The starting design is a helical minibinder that lays its third helix across a type II toxin-antitoxin system RelE/ParE family toxin.

Target sequence: MARYTITFFRDQGGDEPVYRWLTEELSPVLRRILGFAMNEVLQEEGVDVCGTEYGRQLGDGLFEFRIRGTVGDFIKKPVPVPNPDEKLLLRIFCHAHGDKVILLLAGYDKLANPSKSRQDTEIELARMRLRAWKLGQKRAAKAVSRRRSP

Starting design: SMFKGLSKEELEKILKAAEKAKEKAEKAIKSGDLENLEEKFEAIRKELEKAEELHIIAMKLIGPDPSMEKLKKAKEYIEKLIKEVKEALKKA

In silico complex, binder last:
Amino acid sequence: MARYTITFFRDQGGDEPVYRWLTEELSPVLRRILGFAMNEVLQEEGVDVCGTEYGRQLGDGLFEFRIRGTVGDFIKKPVPVPNPDEKLLLRIFCHAHGDKVILLLAGYDKLANPSKSRQDTEIELARMRLRAWKLGQKRAAKAVSRRRSP
Amino acid sequence: SMFKGLSKEELEKILKAAEKAKEKAEKAIKSGDLENLEEKFEAIRKELEKAEELHIIAMKLIGPDPSMEKLKKAKEYIEKLIKEVKEALKKA
């Protein structure tokens, strides 16, 4: 069975804000947990996570991948973890393109930013980025079509 | 930094996985084999994924449409990663 390939939204300046958040802003423990969850759940199920505790449909091609629990729920290694009771609420806003690609559009740590206003801002940011990405896809498809036409 | 706050044991596991991934990338590049690039990328991905802390890196490096150019860039990124892990080990 083919797994979904993760891709990271790239803005007009060439920056990948979700990749940067994951690698530069999240703590190592949270990065490890989120990477594991994306590898084992998101890449395997795609948009089907929305029928589970790991996801929610947001409409218009956007869905939320969410990880909730404690560090101990996700890290079962024999090596002790510093704070297994530490709570986490991580959200990544995604688009599934066909049955092969999952585009990561925005992500944030809800415990660090618990307000509904912040959540709504992140969702709108994800929608804006999805619109920009779709326009870019449209331009790319048009360019390829012109090269094939005599 | 991506490695700030990791234990010596965690850093050593990451280093081992990254070194093996680099070795696979070097072999793949040296072979010049353009026909089996997908298999070469998969081998690299599997080595990186032996350290859970590297899952995000693997996703970034092992995207769709493999090419020799992407393979060389992946090797360069892994080399930078190894350098950063070794620096972190000096401080652990």

Along that helix, the binder's Ile56 and Met59 rest on a largely hydrophobic patch that includes the target's Ile6, Tyr19, Leu22 and Met38, while its Glu52 and Glu53 pair with the target's Arg32. Below, edited residues are always the binder's, and their partners the target's. All structures and effects come from computer prediction, and none has been confirmed by experiment.

## Design 1

Q: Ser31 has no lasting target contact, and Met59 lies against Ile6, Met38 and Asn39. What does Ser31Glu/Met59Tyr do?

A: The pair is predicted to be deleterious. Glu31 stays clear, while Tyr59 adds Phe8 and hydrogen bonds to the backbone of Gly35 and Asn39. Burying its hydroxyl may cost more than those bonds repay.

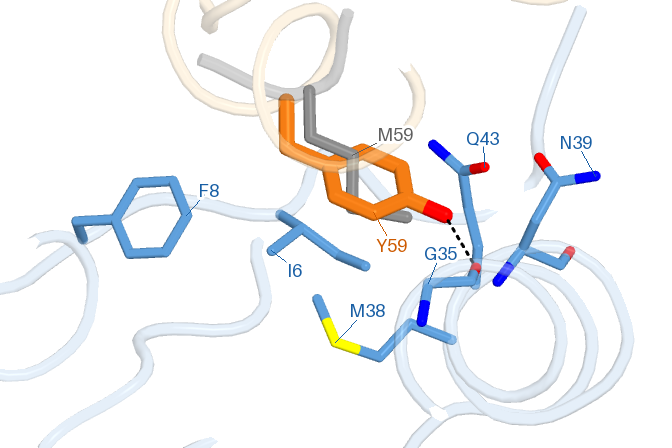
Met59Tyr beside Ile6, Phe8, Met38 and Asn39, with the old side chain gray, the new one orange and target residues blue. The close-ups each come from a single predicted structure, whose polar contacts are dashed; the text goes by what most predictions agree on, which may be fewer bonds.

## Design 2

Q: Arg45 sits near the like-charged Arg3, and His55 covers Gly35, Phe36 and Asn39. How does Arg45Lys/His55Ser fare?

A: Predicted binding is weaker. Lys45 only grazes the target and Ser55 keeps just Gly35, although the binder's Glu42 picks up Met1. Serine is probably too small to cover this surface.

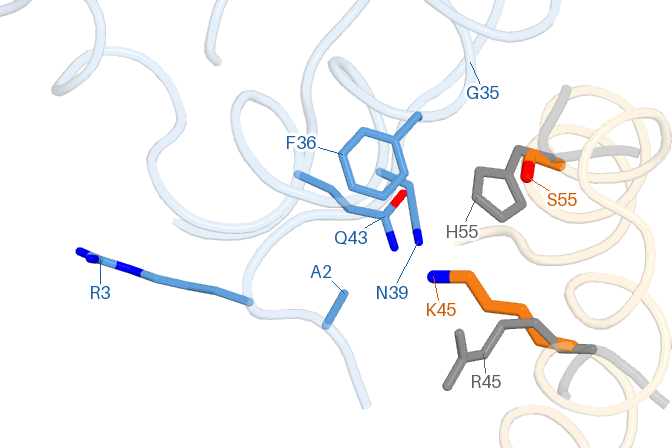
His55Ser and Arg45Lys with Arg3, Gly35, Phe36 and Asn39.

## Design 3

Q: Glu9 makes no regular contact, while Ile56 nestles among Tyr19, Leu22, Gly35 and Met38. What about Glu9Tyr/Ile56Leu?

A: This is predicted to be deleterious. Tyr9 brushes Val79, and Leu56 trades Tyr19 for Arg31. Isoleucine's branching may fit this hollow better.

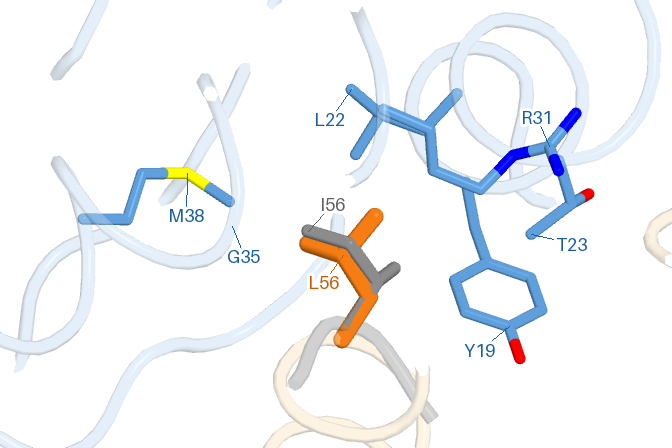
Ile56Leu among Tyr19, Leu22, Arg31, Gly35 and Met38.

## Design 4

Q: Glu53 forms a salt bridge with Arg32, and Ile57 skims Tyr19. What follows from Glu53Lys/Ile57Leu?

A: Predicted binding is much weaker, and the binder has no reliable placement. Lysine facing Arg32 would turn attraction into repulsion, though Leu57 may share the blame.

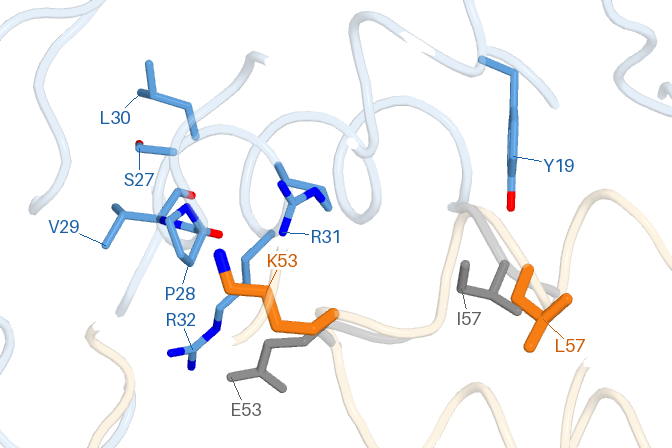
Glu53Lys and Ile57Leu laid onto the earlier pose, near Tyr19, Arg31 and Arg32.

## Design 5

Q: Glu52 pairs with Arg32 and Lys77, and the loop residue Pro64 touches Thr5. Does Glu52Ala/Pro64Leu matter?

A: It is predicted to be neutral, so the starting design stays. Ala52 still touches Arg32 without the salt bridges, and Leu64 adds Val101. Either these bridges matter little or the added packing offsets their loss.

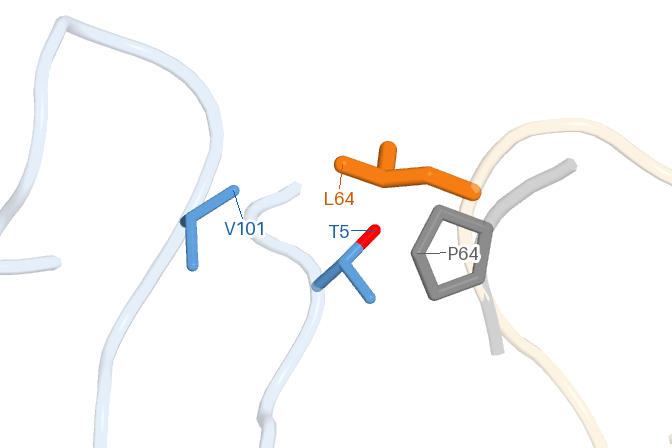
Pro64Leu beside Thr5 and Val101.

## Design 6

Q: His55 lies over Gly35, Phe36 and Asn39, and Met59 over Ile6, Met38 and Asn39. What comes of His55Ile/Met59Phe?

A: The edits are predicted to be beneficial, and both enter the working design. Ile55 keeps histidine's partners, while Phe59 adds Phe8. Nonpolar side chains plausibly suit this greasy patch, with phenylalanine offering tyrosine's ring without its hydroxyl. Neither edit can be credited alone.

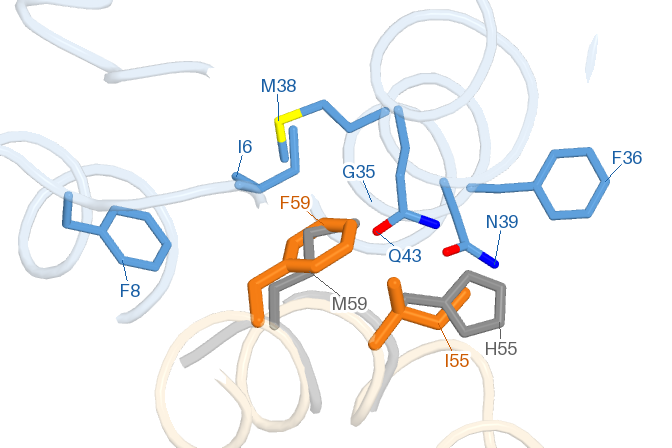
Met59Phe and His55Ile against Ile6, Phe8, Gly35, Phe36, Met38 and Asn39.

## Design 7

Q: Ile57 now rests on Tyr19. Lys60 lies along Phe8 and Tyr19, near Arg10, and pairs with Glu16. How does Ile57Asn/Lys60Ile compare?

A: Predicted binding falls sharply. Asn57 hydrogen bonds to Tyr19, and Ile60 keeps both aromatic neighbors but loses Glu16. Lysine may fit because its stem covers the rings while its tip reaches the acid.

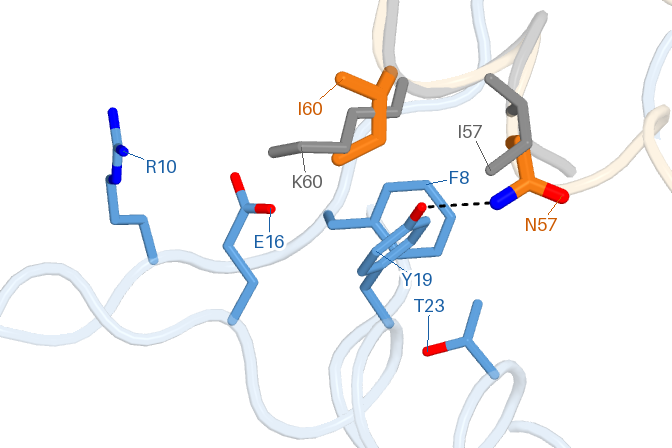
Lys60Ile and Ile57Asn near Phe8, Glu16 and Tyr19.

## Design 8

Q: Asp33 holds no contact, and Ile57 leans on Tyr19. What is the effect of Asp33Asn/Ile57Glu?

A: It is predicted to be strongly deleterious. Asn33 remains free, and Glu57 leaves Tyr19 for a salt bridge with Arg31. The binder's Met2 and Leu6 also lose Thr23 and Pro28, so the new bridge may come at the expense of nonpolar packing.

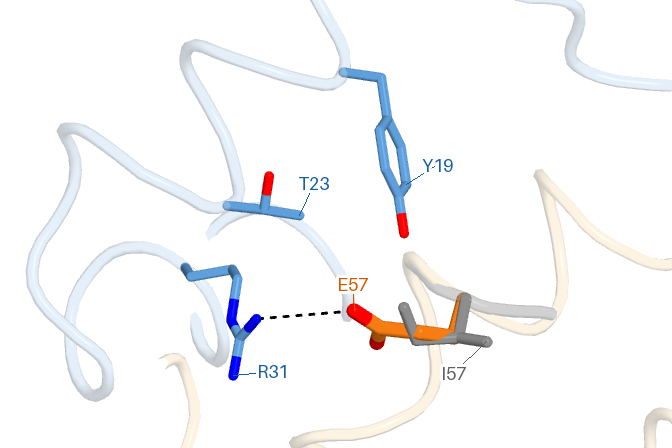
Ile57Glu with Tyr19, Thr23 and Arg31.

## Design 9

Q: Glu38 has no stable partner, and Glu53 pairs with Arg32. Where does Glu38Lys/Glu53Asp lead?

A: Predicted binding is stronger, and both edits join the working design. Lys38 stays off the target, and Asp53 keeps the salt bridge. Elsewhere, the binder's Pro64 gains Val101 and its Glu52 stops bridging to Arg32. The shorter acid may seat the helix better, but the contacts leave the cause open.

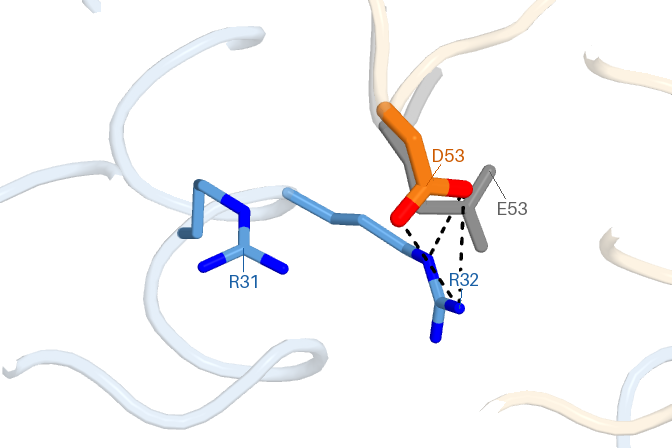
Glu53Asp beside Arg31 and Arg32.

## Design 10

Q: In the working design, Glu10 pairs with Arg32 and Arg45 hydrogen bonds to Gln43. What happens with Glu10Gln/Arg45Pro?

A: Predicted binding is far weaker, with no trustworthy docking position. Glutamine removes a charge, and proline is likely to disrupt the binder's second helix. Either could be responsible.

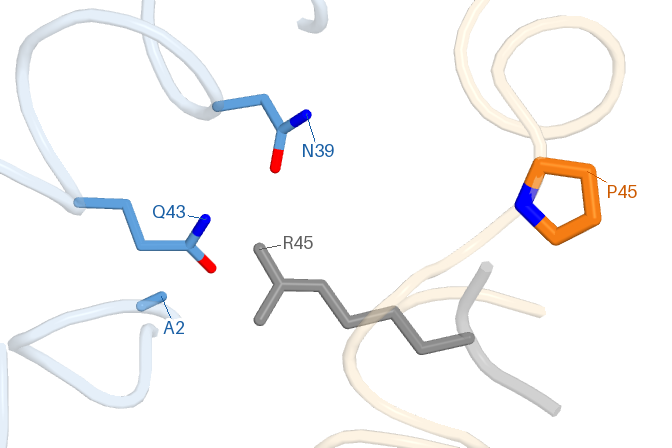
Arg45Pro laid onto the earlier pose, near Ala2, Asn39 and Gln43.

## Design 11

Q: Met2 touches Thr23 and Arg31, with a backbone hydrogen bond to the latter. Phe59 contacts Ile6, Phe8, Met38 and Asn39. How does Met2Asp/Phe59Tyr do?

A: The combination is predicted to be highly deleterious. Asp2 lets go of the target, Tyr59 hydrogen bonds to Asn39, and the binder's Leu6, Ile57 and Lys60 each lose a packing partner. Both edits add polarity where nonpolar contact seems preferred.

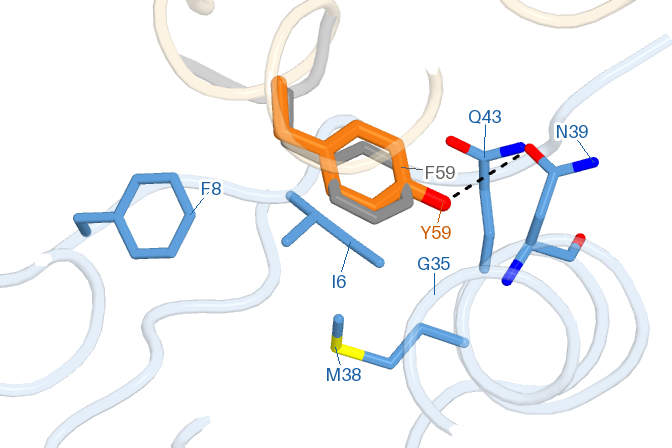
Phe59Tyr with Ile6, Phe8, Met38 and Asn39.

## Design 12

Q: With Met2 again on Thr23 and Arg31, and Phe59 in its hydrophobic patch, what does Met2Leu/Phe59Tyr give?

A: Much weaker predicted binding. Leu2 retains Thr23 and the backbone bond but not the packing against Arg31, while Tyr59 again bonds to Asn39. Every design with Tyr59 so far has lost ground, which casts suspicion on the hydroxyl, although it never appears as a lone edit.

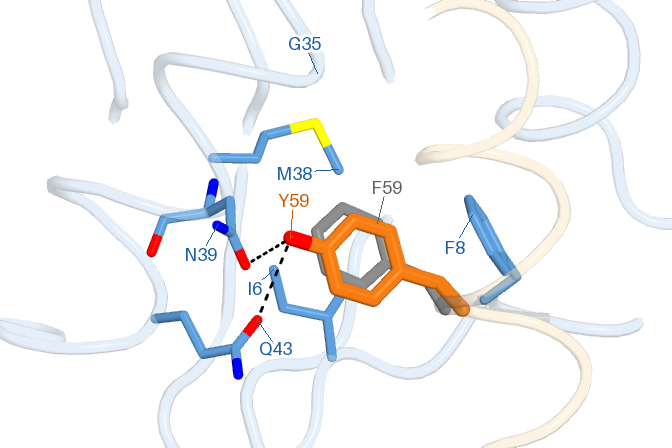
Phe59Tyr amid Ile6, Phe8, Gly35, Met38 and Asn39.

## Design 13

Q: Lys38 has no fixed contact, and Ile57 sits against Tyr19. What does Lys38Arg/Ile57Leu change?

A: A large drop in binding is predicted. Arg38 finds no partner, Leu57 hardly reaches Tyr19, and the binder's Met2 loses its packing. Leucine, asparagine and glutamate at 57 all accompany large losses, suggesting that isoleucine's shape matters.

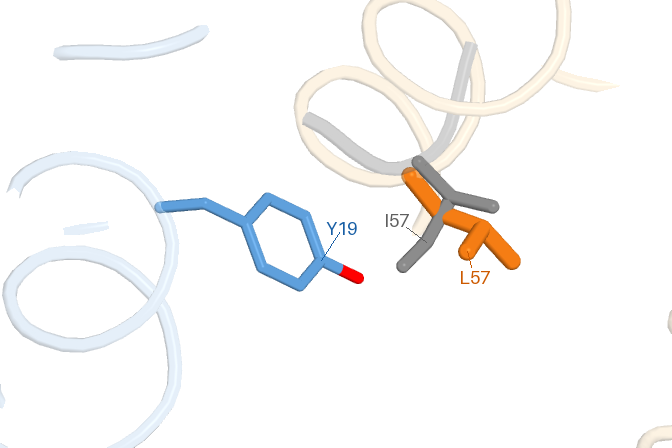
Ile57Leu next to Tyr19.

## Design 14

Q: Asp53 pairs with Arg32, and Pro64 lies on Thr5, Thr7 and Val101. How does Asp53Lys/Pro64Tyr turn out?

A: It is predicted to be severely deleterious, leaving the binding arrangement uncertain. As in design 4, lysine at 53 probably repels Arg32, and tyrosine may also be too bulky at 64.

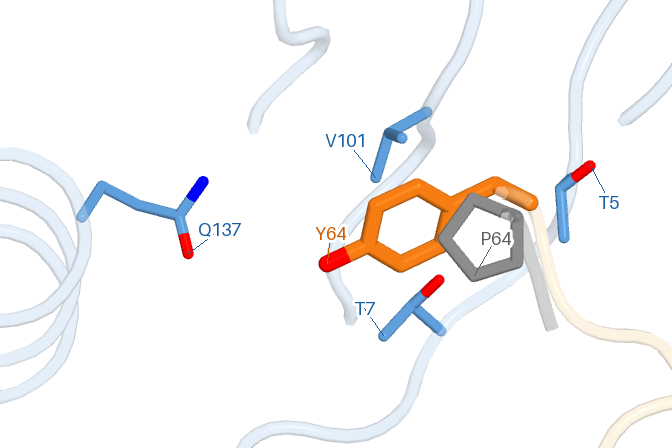
Pro64Tyr with Thr5, Thr7 and Val101.

## Design 15

Q: Glu52 rests against Arg32, and Pro64 against Thr5, Thr7 and Val101. What of Glu52Leu/Pro64Asn?

A: Predicted binding weakens greatly, and no dependable pose emerges. Since alanine at 52 and leucine at 64 were tolerated together, the trouble may be leucine's bulk beside Arg32 or asparagine's polarity beside Val101.

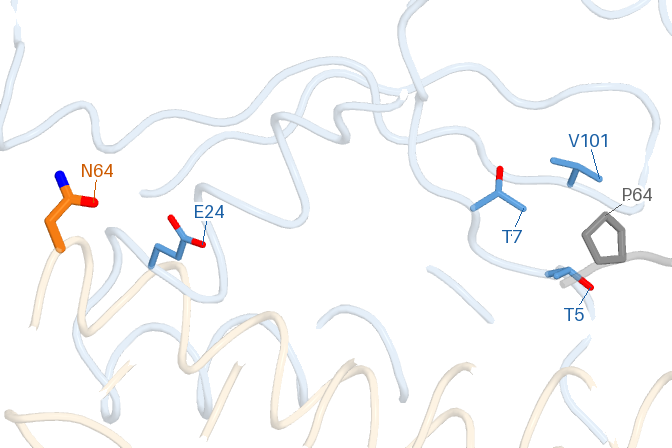
Pro64Asn laid onto the earlier pose, near Thr5, Thr7 and Val101.

## Design 16

Q: Glu10 forms a salt bridge with Arg32, while Lys38 has no regular partner. What results from Glu10Asp/Lys38Arg?

A: These edits are predicted to be strongly deleterious, and the binder cannot be placed with confidence. Aspartate may be too short to reach Arg32. However, Arg38 also features in design 13's loss, and contacts do not explain its role.

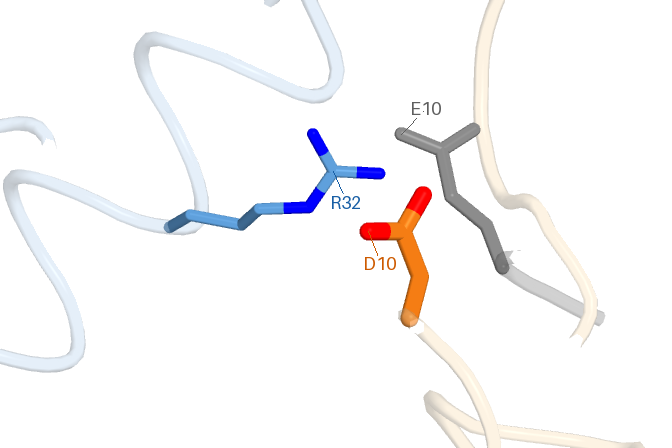
Glu10Asp laid onto the earlier pose, beside Arg32.

## Design 17

Q: Met2 lies on Thr23 and Arg31, and Phe59 on Ile6, Phe8, Met38 and Asn39. How does Met2Lys/Phe59Trp perform?

A: Predicted binding is far weaker. Lys2 keeps Thr23 and the backbone bond but stops packing against the like-charged Arg31. Trp59 adds Gly35 and a hydrogen bond to Asn39, yet may be too large or too polar here.

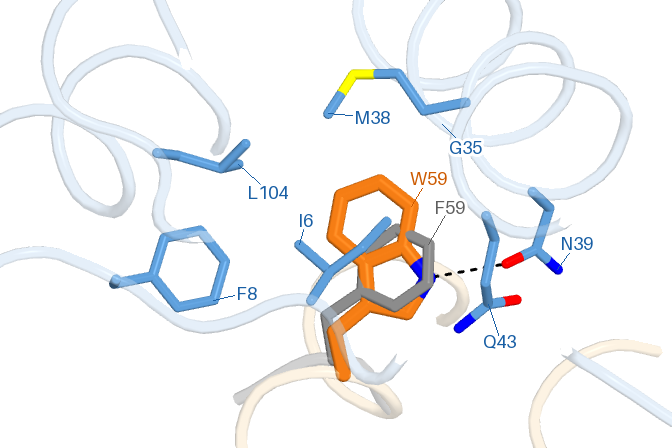
Phe59Trp among Ile6, Phe8, Gly35, Met38 and Asn39.

## What the target wants

The best overall is design 9, carrying Glu38Lys/Glu53Asp/His55Ile/Met59Phe. Its interface is modelled with confidence, and its predicted binding is much stronger than the starting design's.

Final design: SMFKGLSKEELEKILKAAEKAKEKAEKAIKSGDLENLKEKFEAIRKELEKAEDLIIIAFKLIGPDPSMEKLKKAKEYIEKLIKEVKEALKKA

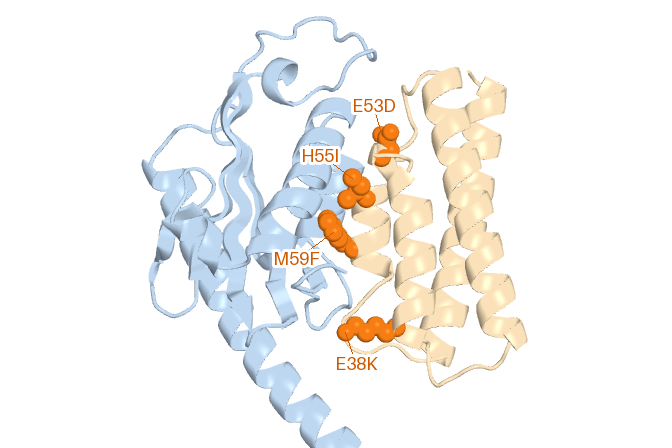
The final complex, with the target pale blue, the binder pale orange and side chains that differ from the start as orange spheres.

Because edits came in pairs, each position's preference is an inference. The predictions favor a nonpolar core on the binder's third helix: Ile55 over the target's Gly35 and Phe36, Ile56 and Ile57 against Tyr19, and Phe59 on Ile6, Phe8 and Met38.

Around that core, they favor acids facing the target's Arg32, with glutamate at binder position 10 and aspartate at 53, and Lys60 reaching the target's Glu16. At the edges, they favor keeping the binder's Met2 on Thr23 and Arg31, Arg45 near Gln43, and proline or perhaps leucine at 64 near Val101.

They disfavor lysine at 53, a small polar residue at 55, and tyrosine or tryptophan at 59. Even swapping isoleucine for leucine at 56 or 57 looks costly, and new hydrogen bonds or salt bridges in the core repeatedly accompany weaker predicted binding.